# Mutating a nanobody against TsaE

The target is TsaE, a tRNA threonylcarbamoyladenosine biosynthesis protein from Alphaproteobacteria. The site combines a strand bearing hydrophobic side chains and available backbone groups with a helical region rich in aspartates. Burying carboxylates and peptide groups strips them of water, so a binder must supply replacement partners while fitting the nonpolar surface nearby.

Target sequence: MDEPRHDLFRITVETEAGTGRVASALGECLRLGDCVLLQGDLGAGKTAFARALIRSLAGDAQLIVPSPTFTLSQIYDLPDFALTHFDLYRLGEAEDVFDLGWDDARADGVTLVEWPERLGSLAPPTALLVRLDAIGGRDNEINEAEGRQICLCGNAGWKPRLELNFS

Starting nanobody (VHH): EVQLVESGGGLVQAGGSLGLSCSASGLTGSIIIMGWYRQAPGKQREFVARITRYGRIRYADTVKGRFTISRDNAKNTVYLQMNSLKPEDTAVYYCSSQLNNGKRYWGQGTLVTVSS

Folding the sequences together gives this model.
Amino acid sequence: MDEPRHDLFRITVETEAGTGRVASALGECLRLGDCVLLQGDLGAGKTAFARALIRSLAGDAQLIVPSPTFTLSQIYDLPDFALTHFDLYRLGEAEDVFDLGWDDARADGVTLVEWPERLGSLAPPTALLVRLDAIGGRDNEINEAEGRQICLCGNAGWKPRLELNFS
Amino acid sequence: EVQLVESGGGLVQAGGSLGLSCSASGLTGSIIIMGWYRQAPGKQREFVARITRYGRIRYADTVKGRFTISRDNAKNTVYLQMNSLKPEDTAVYYCSSQLNNGKRYWGQGTLVTVSS
């Protein structure tokens, strides 16, 4: 029986660069087989988080990180593991993820998933959920703030892995 | 159109060796991962081995220590050296290539028969 996910760390950042630093710090903690679920409303910074994470893991700040909105996935052969970036917004049924090579992607390295709601019960219970919420996006100040609250949510096994970088 | 062509299949005695190769042509992007899968009669296709452009390798537990995957990136060719073959290794072996955009291509398959 897997333990449920808990809010393990909450980080407040004021800029997109701050979001990128959280992504880079998370990247240092990842191992082969990890799954990272990016959750947040449109404009919450999921794409910026994903790009920063991938660039950090690749060691290449200039790496072109295209959004896999139409292809549904993009694969990076990184020094320590492969990383497969999924954007599941357009996924039909949850089981269609297997046609995208989900099992192989999970075994080959790290999977990074935007719109993880589309996985339903296929979402790994051991995955880390990264929840991004905009700060300062009040009714009368739309799109001015780059501030974010970032929650790292996972089972108890994630806490010791994240403590060095997020305590 | 991307095409994958396997070769090297055939009949071999148990304990013997056989080498497979697979060449990819018609590329529209970079091949990130190449691999081998197999399907025995009446069974589902199963993973055998995969190799990335960096040369990172993953094997199925049932073939570790007996099979060796390698690739030639310049020729877009992947190889599978199969040693210490067992009758349980009898299957149609399929080559797989996966591009950077996630698209996956399969070969037509080559039959490997291991007799006891």

Residues are numbered sequentially along each chain, without an antibody numbering scheme. All structures and effects on binding come from computation, and none has been tested experimentally.

In the starting model, the nanobody's CDR3 lies along the target strand at Gln74 and Ile75, while CDR2 reaches target Asp77 and the residues after it. Binder Arg50, Arg58 and Arg104 form salt bridges with the helical aspartates, and framework Tyr37 hydrogen-bonds to one of them, target Asp104. Each candidate is compared with the baseline, the best design up to that point.

## Candidate 1: N101W and G102K

With N101W and G102K in CDR3, the nanobody is a much poorer predicted binder. Binder Asn101 originally grazes target Thr71, Ser73 and Gln74, and Gly102 lies lightly against Ser73 and Ile75. The mutant has no reliable modeled placement, so its contacts are unknown. Two bulky side chains may crowd the loop's approach to the strand, though their effects cannot be separated.

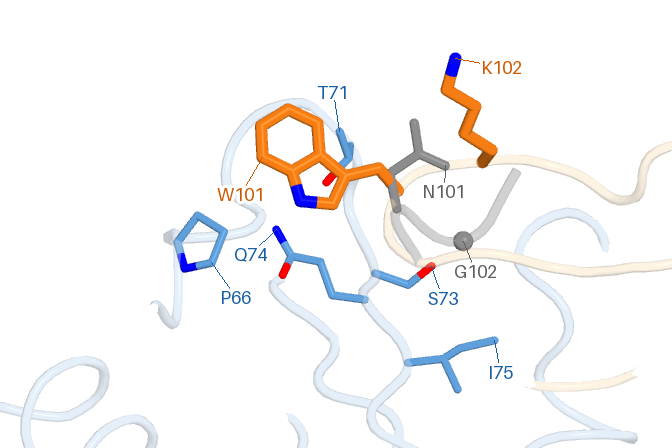
Binder mutations N101W and G102K near target Thr71, Ser73, Gln74 and Ile75, with old side chains in gray, new ones in orange and target residues in blue. The close-ups each come from a single predicted structure, whose polar contacts are dashed; some don't hold up in repeat predictions, and the text doesn't count them.

## Candidate 2: R56L and L99F

Combining R56L in CDR2 with L99F in CDR3 gives a far poorer predicted binder. In the baseline, binder Arg56 forms a salt bridge with target Asp77, hydrogen-bonds to the backbone of Leu78 and Pro79, and rests against Phe81. Binder Leu99 only brushes target Ile75. No dependable complex emerges for the mutant. Leucine cannot supply arginine's polar interactions, a plausible cause, but the larger side chain at 99 may contribute too.

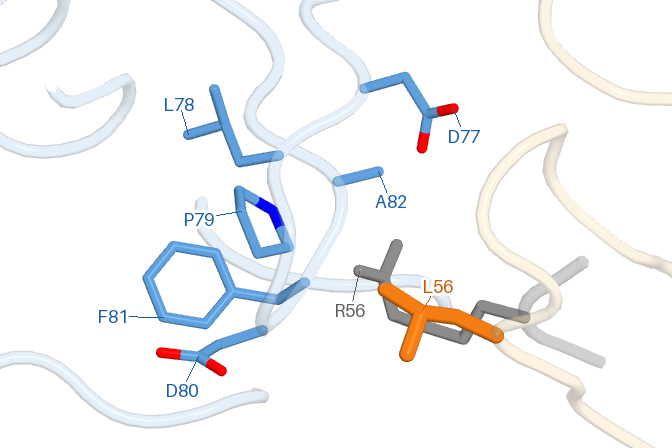
R56L beside the target segment from Asp77 to Ala82.

## Candidate 3: N100D and N101S

The CDR3 pair N100D and N101S makes neither a better nor a poorer predicted binder. Binder Asp100 keeps both hydrogen bonds of Asn100, to target Gln74 and Ile75, while Ser101 settles against Thr71, which Asn101 only skimmed. The bonds at 100 involve the binder's main chain, which probably explains why they survive a change of charge. The starting design remains the baseline.

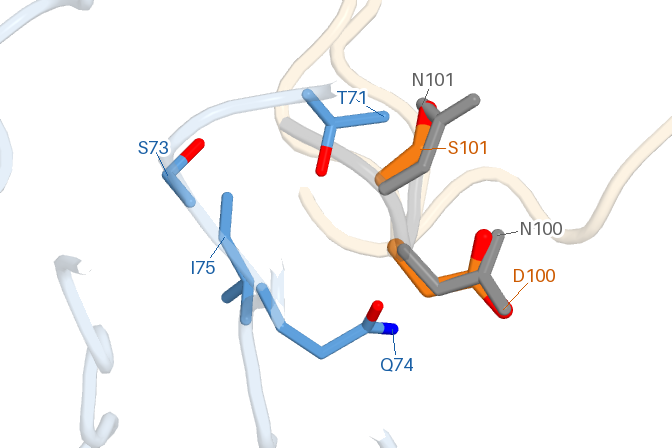
N100D and N101S with target Thr71, Ser73, Gln74 and Ile75.

## Candidate 4: R56P and L99N

A much poorer predicted binder results from R56P with L99N, and the model cannot place it with confidence. Proline has no means of reproducing the bonds from binder Arg56 to target Asp77, Leu78 and Pro79, and its ring restricts the CDR2 backbone. Asparagine at 99 meanwhile puts a polar group near target Ile75. Losing the arginine looks the likelier cause, since Leu99 has so little contact.

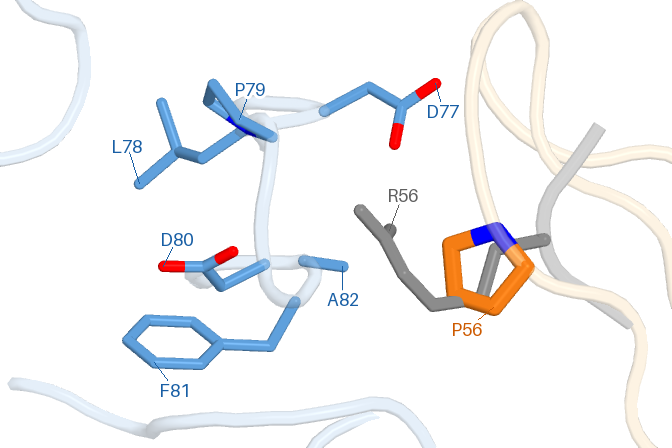
R56P, with the variant laid onto the earlier design's pose, near target Asp77 through Ala82.

## Candidate 5: R50V and R58K

The CDR2 mutations R50V and R58K make the nanobody a far poorer predicted binder. Each original arginine forms salt bridges with both target Asp104 and Asp108, and Arg58 also leans on Ala107. The mutant's position on the target is uncertain. Valine removes one charge, while lysine keeps the other but lacks the broad guanidinium group that can engage several oxygens at once. The acidic helix probably loses much of its compensation.

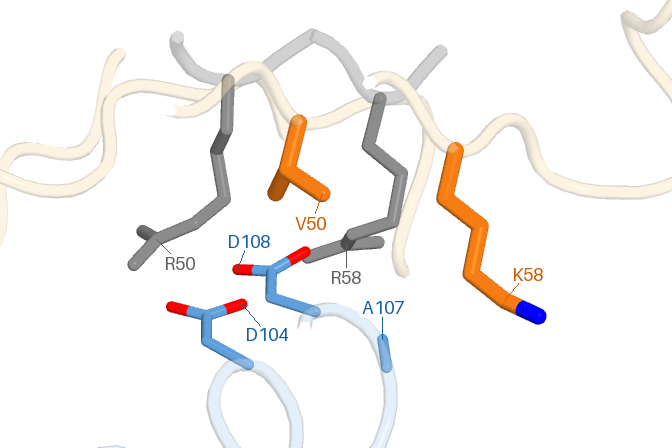
R50V and R58K facing target Asp104, Ala107 and Asp108.

## Candidate 6: I32V

I32V in CDR1 leaves the nanobody about as good a predicted binder as the baseline. Binder Ile32 sits against target Ile75, and valine keeps that contact while also touching Asp77. Both are branched hydrophobic residues, and the extra carbon appears to matter little. Ile32 stays.

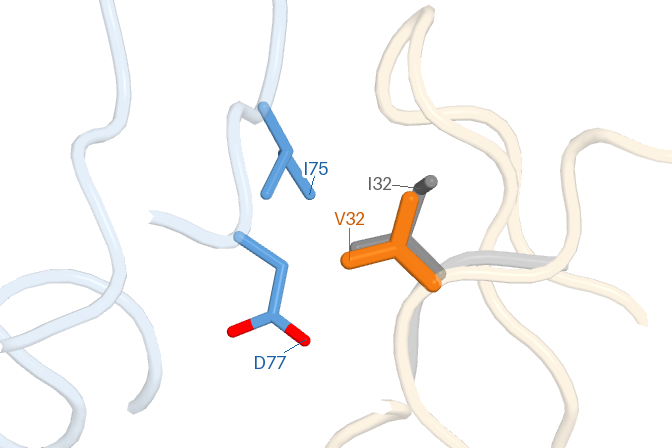
I32V next to target Ile75 and Asp77.

## Candidate 7: N100F

N100F in CDR3 yields a better predicted binder. The main-chain hydrogen bond to target Ile75 persists, and the one to Gln74 disappears. In exchange, binder Phe100 fits against target Pro66, Gln74, Ile75 and Tyr76. The ring likely helps by covering nonpolar surface that asparagine leaves open. This candidate becomes the baseline.

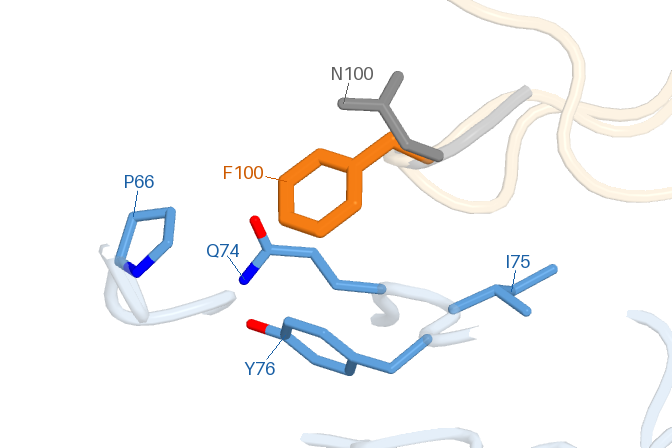
N100F among target Pro66, Gln74, Ile75 and Tyr76.

## Candidate 8: N101D

Introducing N101D into CDR3 produces a poorer predicted binder. Binder Asn101 now rests on target Thr71, and aspartate does the same, so the contacts do not explain the decline. An added negative charge may be unfavorable near this acidic site, although aspartate at neighboring position 100 is tolerated in candidate 3.

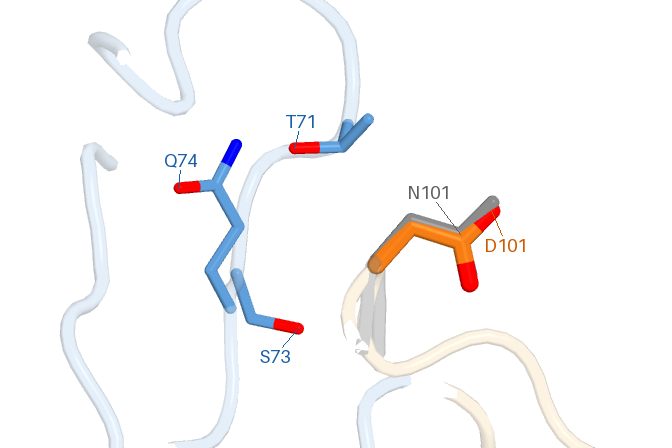
N101D near target Thr71, Ser73 and Gln74.

## Candidate 9: R56W and R104K

The candidate carrying R56W in CDR2 and R104K in CDR3 is a much poorer predicted binder. In this baseline, binder Arg56 hydrogen-bonds to the backbone of target Leu78 and Pro79 and lies against Asp80 and Phe81, while binder Arg104 pairs with target Asp104. No trustworthy arrangement is found for the mutant. Lysine preserves the charge at 104, whereas tryptophan offers only one side-chain donor on a rigid ring. Suspicion again falls on position 56, though it is never changed alone.

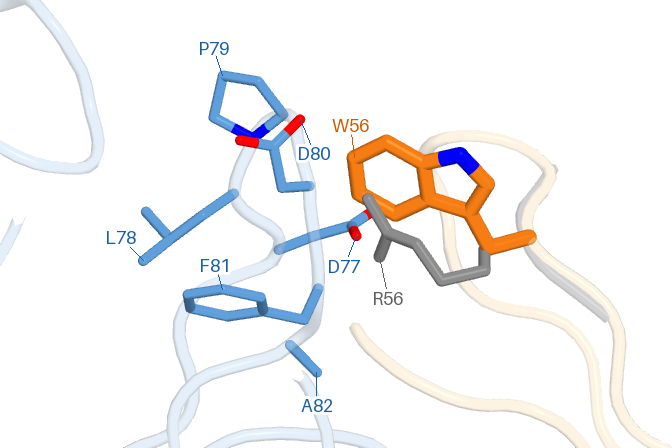
R56W, with the variant superposed on the earlier design's pose, beside target Asp77 through Ala82.

## Candidate 10: I33L and G102L

Together, I33L in CDR1 and G102L in CDR3 give a far poorer predicted binder, with no convincing modeled complex. Binder Ile33 has only marginal contact with target Ile75 and Asp108, and Gly102 with Ser73, Gln74 and Ile75. Leucine is a modest change from isoleucine but a large one from glycine. As in candidate 1, a side chain at 102 may obstruct the fit, although I33L could share responsibility.

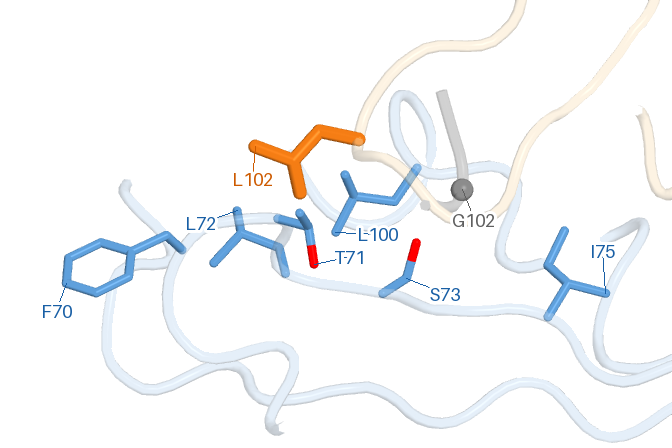
G102L, with the variant placed on the earlier design's pose, near target Phe70 through Ser73, Ile75 and Leu100.

## Candidate 11: L99A and R104Y

With L99A and R104Y in CDR3, the nanobody is a better predicted binder. Binder Ala99, like the leucine before it, scarcely touches target Ile75. Binder Tyr104 replaces the salt bridge to target Asp104 with a hydrogen bond and adds contact with target Gly101. Since Arg50 and Arg58 already serve that aspartate, a neutral donor with a flat ring may suit it better than a third charge. The gain cannot be assigned to either mutation alone, and both join Phe100 in the baseline.

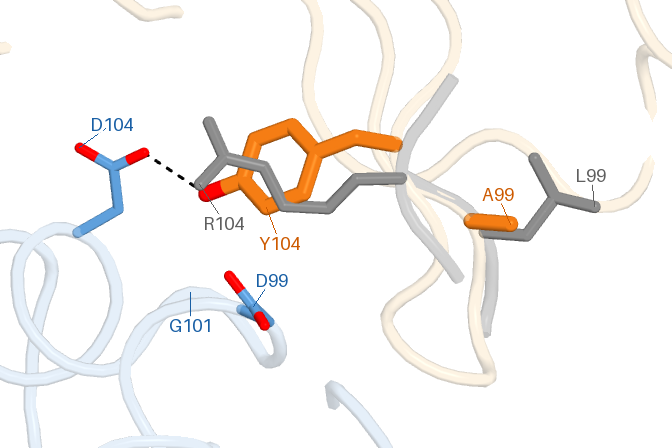
R104Y and L99A, shown with target Asp99, Gly101 and Asp104.

## Candidate 12: G102S

G102S alone makes a much poorer predicted binder. Binder Gly102 lies loosely by target Ser73, Ile75 and Leu100, whereas serine grazes Thr71, Ser73 and Gln74. The changes spread: binder Phe100 loses its main-chain bond to target Ile75, Asn101 loses its packing on Thr71, and Arg58 loses its salt bridge to target Asp104. New packing of Arg50 and Arg58 against target Asp108 does not compensate. Glycine's small size or backbone freedom probably lets CDR3 seat properly, which also fits the lysine and leucine results.

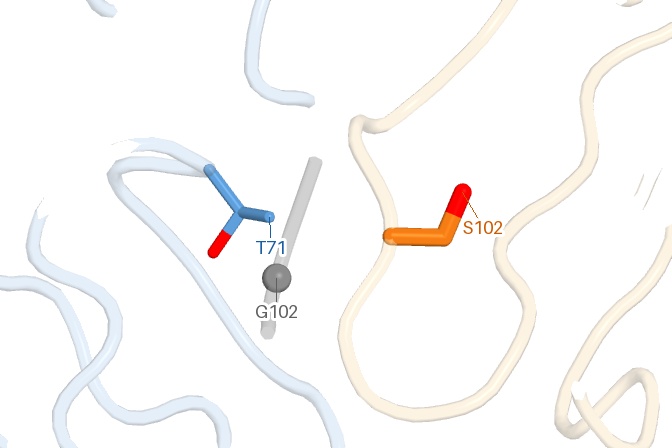
G102S near target Thr71, with the old binder laid onto the new pose.

## Candidate 13: R50N and R58K

Pairing R50N with R58K in CDR2 gives a far poorer predicted binder, whose placement is unresolved. Both baseline arginines bridge to target Asp104 and Asp108. Asparagine can donate hydrogen bonds, unlike the valine of candidate 5, but it is short and uncharged. Because both candidates contain R58K, they support keeping the arginine pair without showing which member matters more.

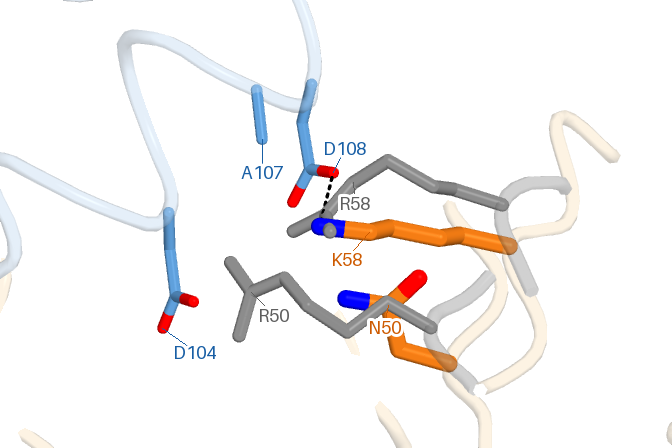
R50N and R58K opposite target Asp104, Ala107 and Asp108.

## Candidate 14: Y54H

Y54H turns the baseline into a much poorer predicted binder. In CDR2, binder Tyr54 makes a main-chain hydrogen bond to target Asp77 and lies against Asp77 and Pro79. Histidine keeps that bond and adds others to Asp77, but contact with Pro79 is lost, as is that between binder Phe100 and target Pro66. These changes do not clearly explain so large a decline. Extra hydrogen bonds evidently need not improve a prediction.

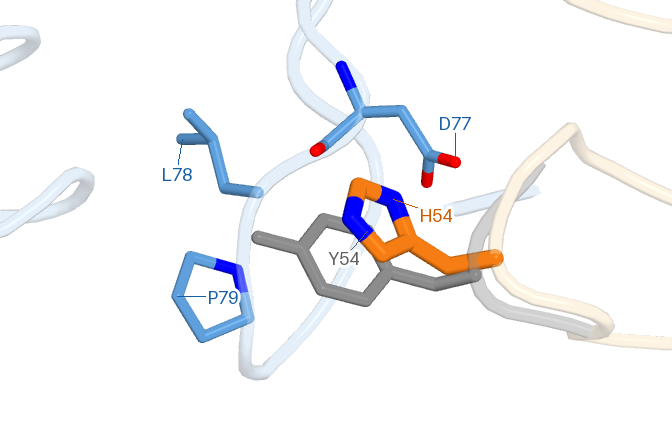
Y54H alongside target Asp77, Leu78 and Pro79.

## Candidate 15: Y54G and F100N

Y54G in CDR2 and the reversion F100N in CDR3 together make a better predicted binder. Binder Gly54 gives up tyrosine's packing but retains the main-chain bond to target Asp77. Binder Asn100 gives up the ring contacts, keeps the bond to target Ile75 and recovers the one to Gln74. Elsewhere, binder Ile32 gains contact with target Tyr76 and Asp77, and Asn101 gains a main-chain bond to Ser73, while Arg53 loses its bond to Asp77.

Removing two rings may let the loops settle differently along the strand. Since phenylalanine improves an earlier baseline, the preference at 100 may depend on its surroundings, or Y54G may outweigh a cost of reverting. Both mutations are kept.

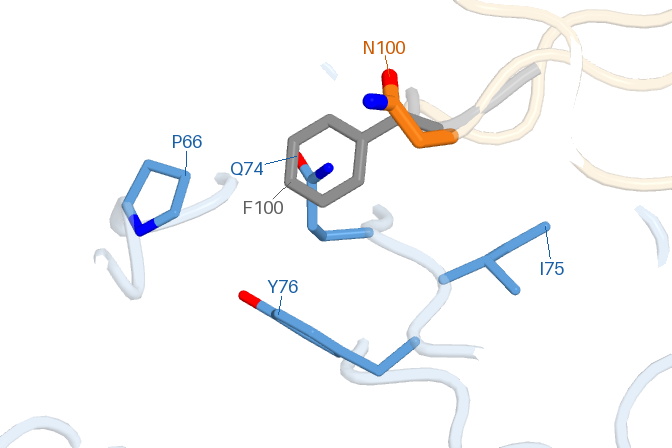
F100N with target Pro66, Gln74, Ile75 and Tyr76.

## The resulting design

Candidate 15 is the best design overall. It differs from the start by Y54G, L99A and R104Y, and is a far better predicted binder with a confidently modeled interface.

Final sequence: EVQLVESGGGLVQAGGSLGLSCSASGLTGSIIIMGWYRQAPGKQREFVARITRGGRIRYADTVKGRFTISRDNAKNTVYLQMNSLKPEDTAVYYCSSQANNGKYYWGQGTLVTVSS

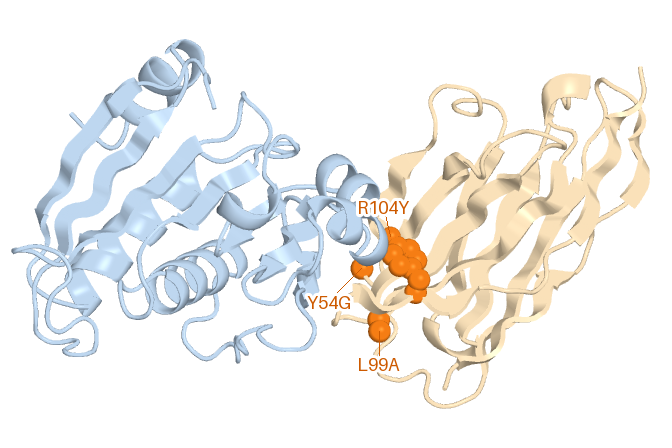
The final complex, with the target in pale blue, the binder in pale orange and the side chains that differ from the start as orange spheres.

## What the predictions favor

At the acidic helix, the predictions favor binder Arg50 and Arg58 facing target Asp104 and Asp108. Neutral donors complete the arrangement around Asp104: binder Tyr37, and Tyr104, which is favored together with a small Ala99.

Around target Asp77, binder Thr52 and the backbone at 54 provide hydrogen bonds, while the long, charged Arg56 also reaches the adjoining backbone and Phe81. Position 54 can do without a side chain, at least alongside Asn100.

Along the strand, the models favor a branched hydrophobic residue at binder position 32, Gln98 against target Ile75, and main-chain hydrogen bonds from positions 100 and 101. Position 100 accepts varied side chains, 101 suits a small neutral polar one, and 102 needs glycine despite its slight contact.

The predictions argue against any side chain at 102, aspartate at 101 and histidine at 54. They also disfavor replacing Arg56 or the Arg50 and Arg58 pair, although that evidence comes entirely from double mutations.